Biochemist: The target is a GNAT family acetyltransferase from Marinobacterium stanieri.

Target sequence: MVRSLLTEGEVHLRGYQPEDAPALWRLFFDTVRRVNRRDYSAAQVEAWASEDIDPLDWQALLDHNRPFIVEQSGRILGYADVQPDGLIDHFFCHWQAQGKGVGTRLMVHIELQAQRLDLNALHAHVSLTAEPFFKRFGFEVVKREVVQVRGQSLPRCLMRKDLSSK

Starting minibinder: MDSIFRFLLRRFRRNQDNFIRAARKAIDEDPGLSDDEKREVLDLLESDPHDDDEAREILRELAALLDPDVLDRVFRYLSSEFFPNPV

Predicted structure:
């Protein structure tokens, strides 16, 4: 049973530091295996969030992406990034904090960063599970695709949000 | 930056063909590279390193030939295979 973690203490956004990598790994791993299991098989989520991923490879991804983190009382509730070309490479909320506004907080910050970067569009390769959430924030499906990951075929879609207002 | 180079080295050593595929895609997208420069990059990557020191030297030469944004695209193509996007 998931409890709301947003009833106490102020929610803060902060930048990633390398020492966050193990905690973000745990959040990513547990979320894929528990939440994405809604729309993906056990074999698919095991290939996606594989136990064999090298922690140094994980840290290199985070060091490159430089995500921002939502936390409350020292507990990490989610993280996401936005790249200079408008790509959102990662967007994950703690599995125990689903449906508690963490995703909204992350997306609002992404759009603020997009304004600061003068981006014309955002895009992401979105899981079947996250597709409804991204649609609610104005993303549209551009292309449905299948990615091959460690012997498994993972359906996903390329979604895009145009930021050029009329 | 050290962690990004070490990532690229691990990918090059573990699956050189896949690394070359990612690099080819990244250089083909770069309007600033001449055909001769693209050939030089691919010739370098098609070397057969015998150990980690040789592979490291190949990647250092690659980094000297390519703009940082091209290297970032190689990193992104390689890393996206391990980390499919979002919840």

Structural biologist: All structures and outcomes here come from computational prediction, with no binding measured.

Biochemist: The first step is p.Arg76Asn, in the binder's fifth helix. What does the arginine do?

Structural biologist: It forms a salt bridge with target Asp85 and rests against Leu87. The variant is expected to be a much weaker binder and is dropped. No reliable complex emerges, plausibly because short, neutral asparagine cannot supply that bridge.

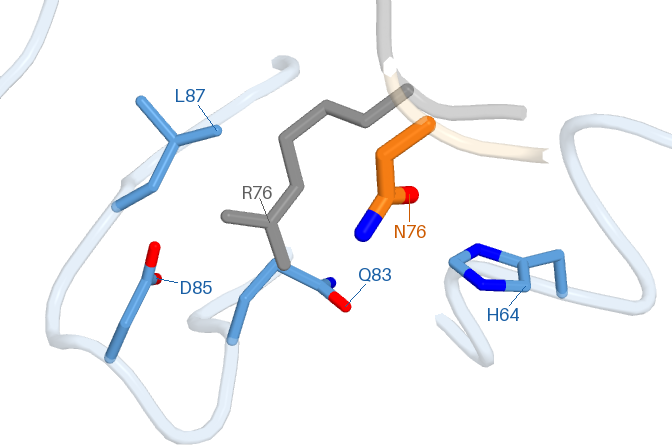
Binder p.Arg76Asn near target Asp85 and Leu87, with the old side chain gray, the new one orange and target residues blue. In every panel, a dashed line is a polar contact in that particular model; the text follows the consensus of the predictions, so the two can differ.

Biochemist: And p.Asp72Thr, in the same helix?

Structural biologist: Asp72 only grazes target His64. The design ranks far lower and is discarded. Its placement becomes uncertain, which so faint a contact does not explain.

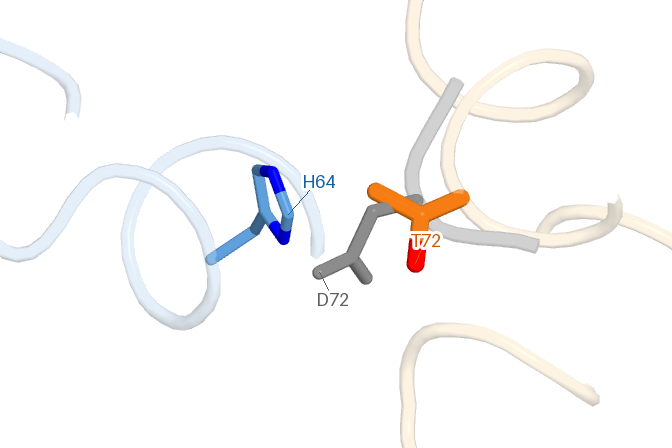
p.Asp72Thr beside target His64.

Biochemist: What about p.Asp35Glu, in the third helix?

Structural biologist: Asp35 has no stable target partner. The replacement is predicted to be harmless, but is not adopted. Glutamate finds no partner either and preserves the charge.

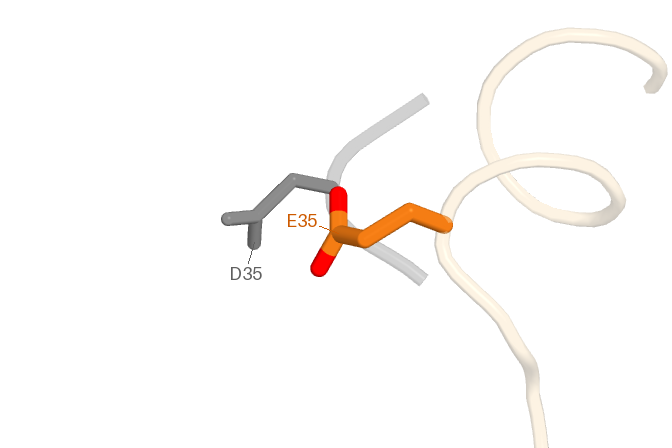
p.Asp35Glu, with no target residue near enough to draw.

Biochemist: How does p.Arg11Leu fare, in the first helix?

Structural biologist: Arg11 pairs with target Asp57. Replacing it is predicted to impair binding, so arginine stays. Leucine makes no lasting contact, and although binder Arg10 picks up target Asp54, that apparently cannot offset the lost salt bridge.

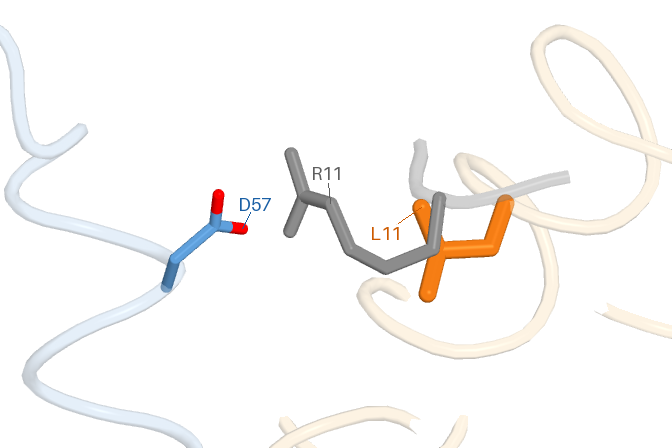
p.Arg11Leu near target Asp57.

Biochemist: And the combination p.Arg10Lys/p.Arg11Leu/p.Phe75Met?

Structural biologist: Both arginines pair with target Asp57, Arg10 also touches Leu56, and Phe75 lies against the target's Ala60, Leu61 and His64. This design is far less likely to bind, by the model, and is set aside. It has no dependable bound position. Losing Arg11 may contribute, but this step cannot apportion blame.

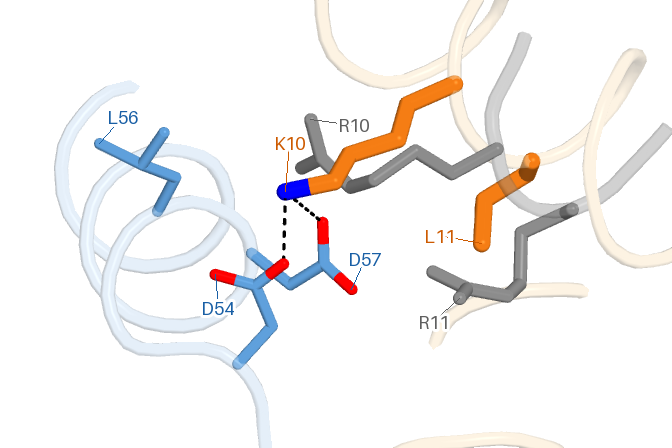
p.Arg10Lys/p.Arg11Leu near target Asp54, Leu56 and Asp57.

Biochemist: What happens with p.Phe83Val, in the binder's tail loop?

Structural biologist: The ring nestles among target Ile53, Asp57, Trp58 and Leu61. Valine ranks lower, so phenylalanine remains. The smaller side chain gains target Phe28 but loses Asp57, and probably fills this largely hydrophobic pocket less well.

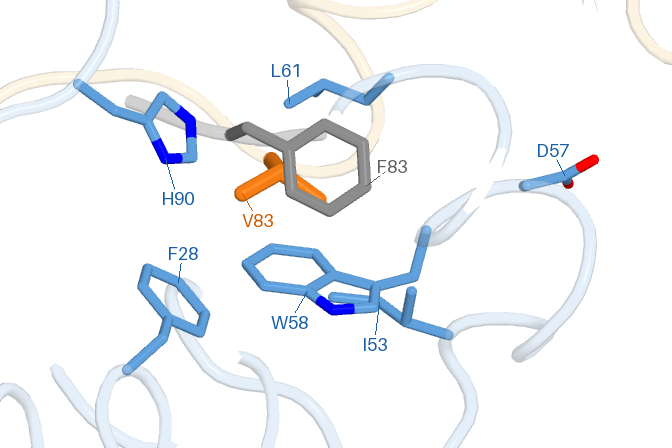
p.Phe83Val among target Phe28, Ile53, Asp57, Trp58 and Leu61.

Biochemist: And p.Ile4Leu, in the first helix?

Structural biologist: Ile4 leans on target His64. The replacement is predicted to be harmful and is left out. Leucine loses that contact, and binder Ser3 lets go of target Ala60 and Asp63, though binder Arg76 gains target Gln83. Isoleucine's shape may help seat this end of the helix.

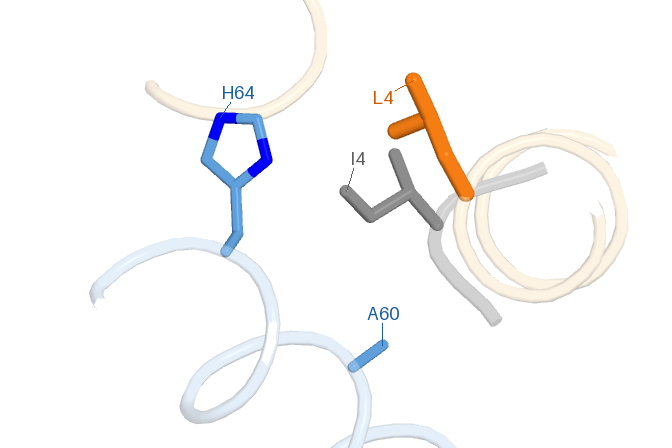
p.Ile4Leu near target Ala60 and His64.

Biochemist: What does p.Asn85Ser do in the tail?

Structural biologist: Asn85 hydrogen-bonds to the side chain and backbone of target Asp89, and packs against it and His125. The design ranks about level, leaving the running best unchanged. Serine retains only the side-chain hydrogen bond to Asp89, which may be enough.

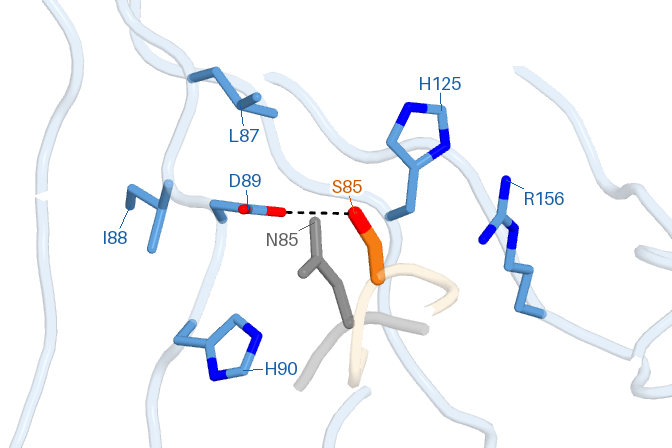
p.Asn85Ser near target Asp89 and His125.

Biochemist: Back in the first helix, what about p.Phe7Trp?

Structural biologist: Phe7 covers target Asp57 and Ala60. With tryptophan, the design is expected to be a weaker binder and is not kept. Both contacts persist and a hydrogen bond to Asp57 appears, but binder Ser3 loses target Ala60. Perhaps the larger ring displaces the helix.

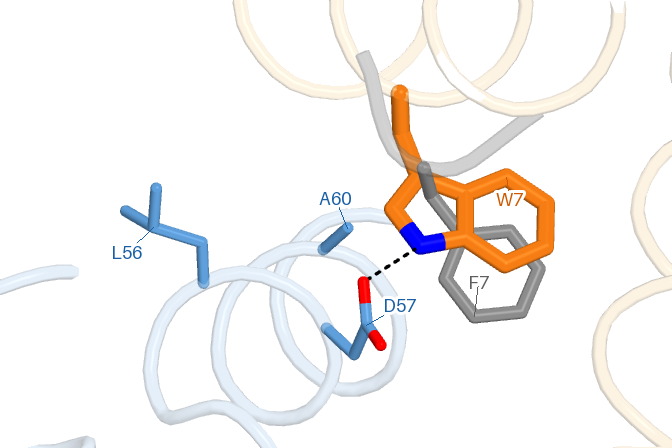
p.Phe7Trp over target Asp57 and Ala60.

Biochemist: And p.Arg10Lys alone?

Structural biologist: Arg10 touches target Leu56 and pairs with Asp57. Lysine is predicted to improve binding, giving a new running best. It bridges both Asp54 and Asp57, while binder Arg6 takes over the contact with target Leu56. Its compact charged tip may fit better between those acids, so it seems an unlikely culprit in the earlier combination.

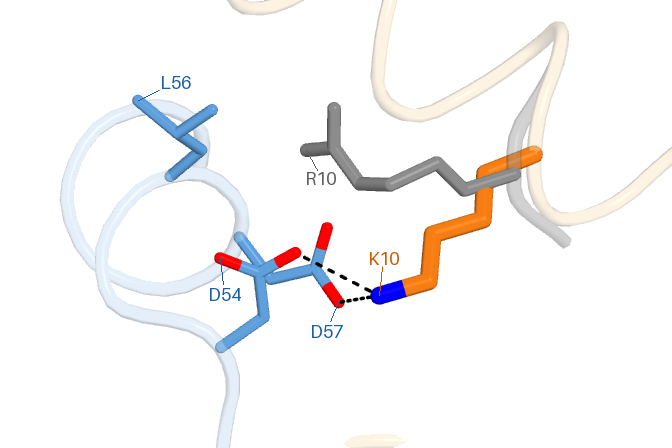
p.Arg10Lys near target Asp54, Leu56 and Asp57.

Biochemist: Building on that, what about p.Pro86Leu in the tail?

Structural biologist: Pro86 now sits against target Trp48, Ser127 and Arg156. Leucine is predicted to be helpful and is carried forward. Its partners are the same, but binder Asn85 gains hydrogen bonds to target Asp89 and Arg156 as some other contacts lapse. Leucine may fill the space better or free the backbone to adjust.

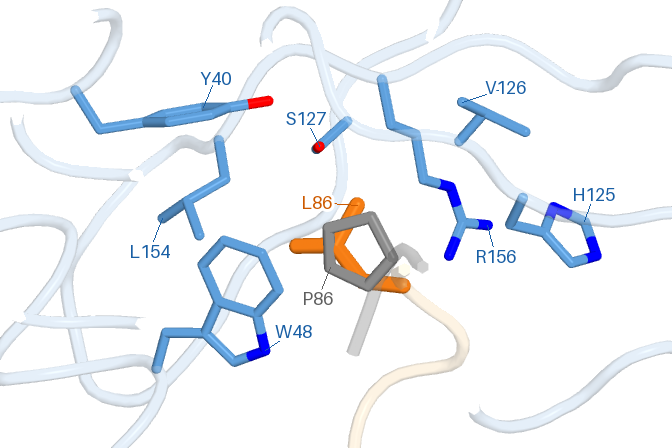
p.Pro86Leu among target Trp48, Ser127 and Arg156.

Biochemist: And p.Leu86Val at that position?

Structural biologist: Leucine touches those same target residues. Valine is less likely to bind, by the model, so leucine stays. The shorter side chain holds Trp48 and Ser127 but misses Arg156, suggesting that reach matters.

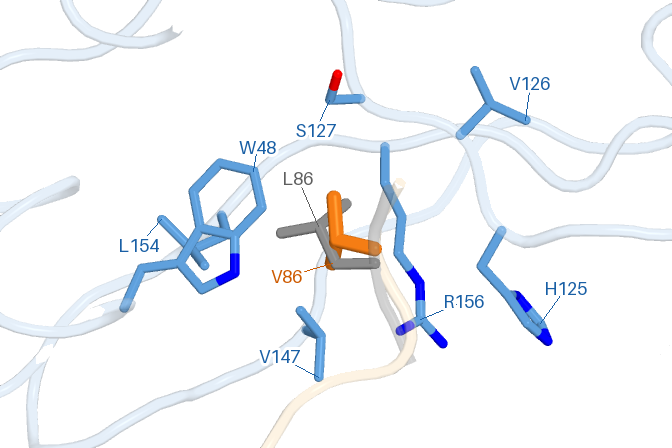
p.Leu86Val near target Trp48, Ser127 and Arg156.

Biochemist: What of p.Val87Ile, at the binder's C-terminus?

Structural biologist: Val87 packs among target His90, Phe91, Val126 and Phe134, while its backbone hydrogen-bonds to His125 and Ser127. The ranking is essentially unchanged, and valine stays in the running best. Isoleucine trades Val126 for Phe92 and preserves the backbone bonds, so the pocket seems to accept either.

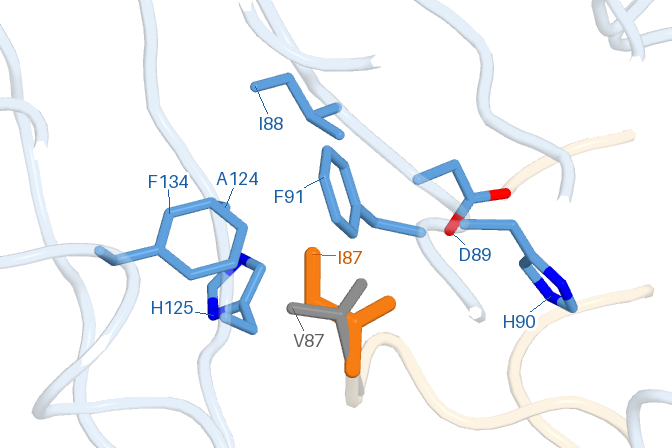
p.Val87Ile among target His90, Phe91, His125 and Phe134.

Biochemist: How about p.Arg6Ile/p.Asn85Lys/p.Leu86Glu?

Structural biologist: Arg6 just brushes target Leu56. Asn85 engages target Asp89, His125 and Arg156, and Leu86 lies against Trp48, Ser127 and Arg156. Together the replacements are predicted to impair binding greatly, and none is retained. Ile6 has no steady partner, Lys85 loses the bond to target Asp89, and Glu86 forms a salt bridge with target Arg156. Burying charges in the tail could be costly, but no single replacement is isolated.

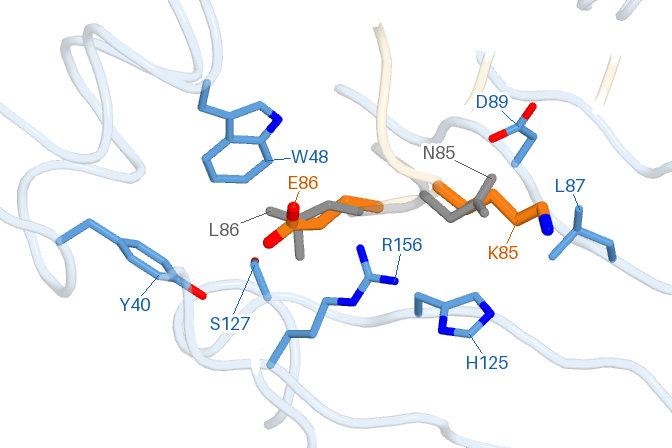
p.Asn85Lys/p.Leu86Glu near target Trp48, Asp89, His125 and Arg156.

Biochemist: And p.Lys10Tyr?

Structural biologist: Lys10 bridges target Asp54 and Asp57. Tyrosine ranks lower, so lysine is kept. The ring makes no stable contact, presumably because this acidic patch calls for a positive charge.

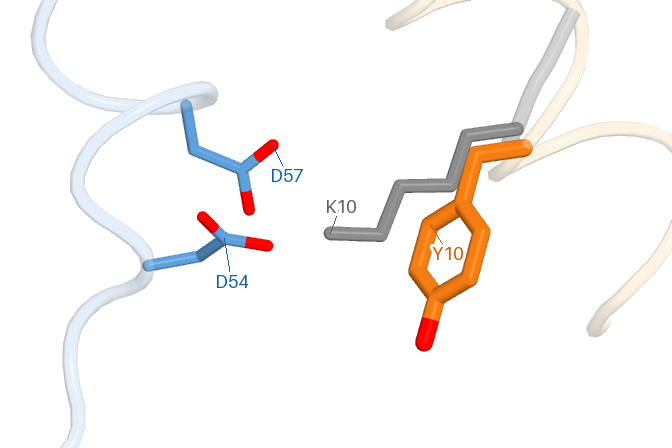
p.Lys10Tyr near target Asp54 and Asp57.

Biochemist: What happens with p.Asp72Ser?

Structural biologist: In the running best, Asp72 touches and hydrogen-bonds to target His64. The serine variant is expected to be a stronger binder and takes over. It keeps the hydrogen bond with a smaller, neutral side chain. Threonine's earlier result may therefore reflect its branched shape in a helix more than lost charge, though the backgrounds differ.

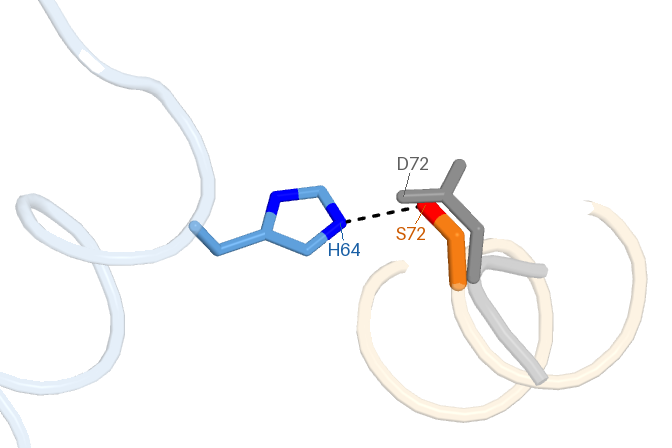
p.Asp72Ser beside target His64.

Biochemist: And p.Ser3Thr/p.Phe82Ile/p.Val87Ile?

Structural biologist: Ser3 touches target Ala60 and hydrogen-bonds to Asp63. Phe82, in the fifth helix, bonds through its backbone to target Arg150, and Val87 occupies its aromatic pocket. The combination ranks higher and becomes the running best. Thr3 adds target Gln59, Ile82 adds target Ile53, and Ile87 again swaps target Val126 for Phe92. Extra packing may explain the gain. Ile87 alone made little difference earlier, but the individual shares here are unknown.

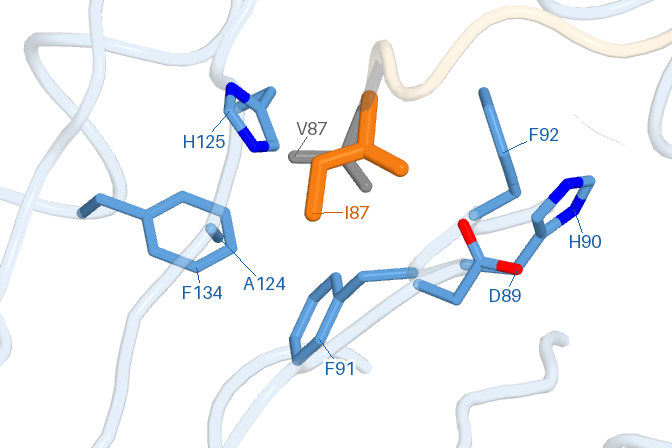
p.Val87Ile among target His90, Phe91, Phe92 and Phe134.

Biochemist: Which design is best overall?

Structural biologist: That one, carrying p.Ser3Thr/p.Arg10Lys/p.Asp72Ser/p.Phe82Ile/p.Pro86Leu/p.Val87Ile. It ranks far higher than the start, with a confidently predicted interface.

Final sequence: MDTIFRFLLKRFRRNQDNFIRAARKAIDEDPGLSDDEKREVLDLLESDPHDDDEAREILRELAALLDPDVLSRVFRYLSSEIFPNLI

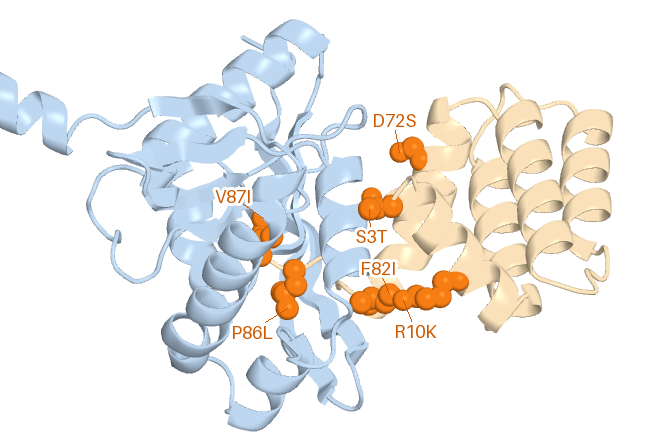
The final complex, with the target pale blue, the binder pale orange and side chains that differ from the start as orange spheres.

Biochemist: So what does this target want from a binder?

Structural biologist: The predictions favor positive charges facing its acids: binder Lys10 and Arg11 toward target Asp54 and Asp57, and binder Arg76 toward target Asp85. Along the target helix bearing Ala60 and His64, they favor binder Ile4, Phe7 and a small, polar Ser72. Binder Phe75 packs there too, though it is never varied alone.

In the binder's tail, they favor an aromatic ring at 83, a small hydrogen-bonding residue at 85, leucine at 86, and valine or isoleucine at 87, with its backbone bonded to target His125 and Ser127.

They disfavor removing those positive charges, valine at 83 or 86, tryptophan at 7, leucine at 4, threonine at 72 and, less certainly, charged side chains at 85 and 86.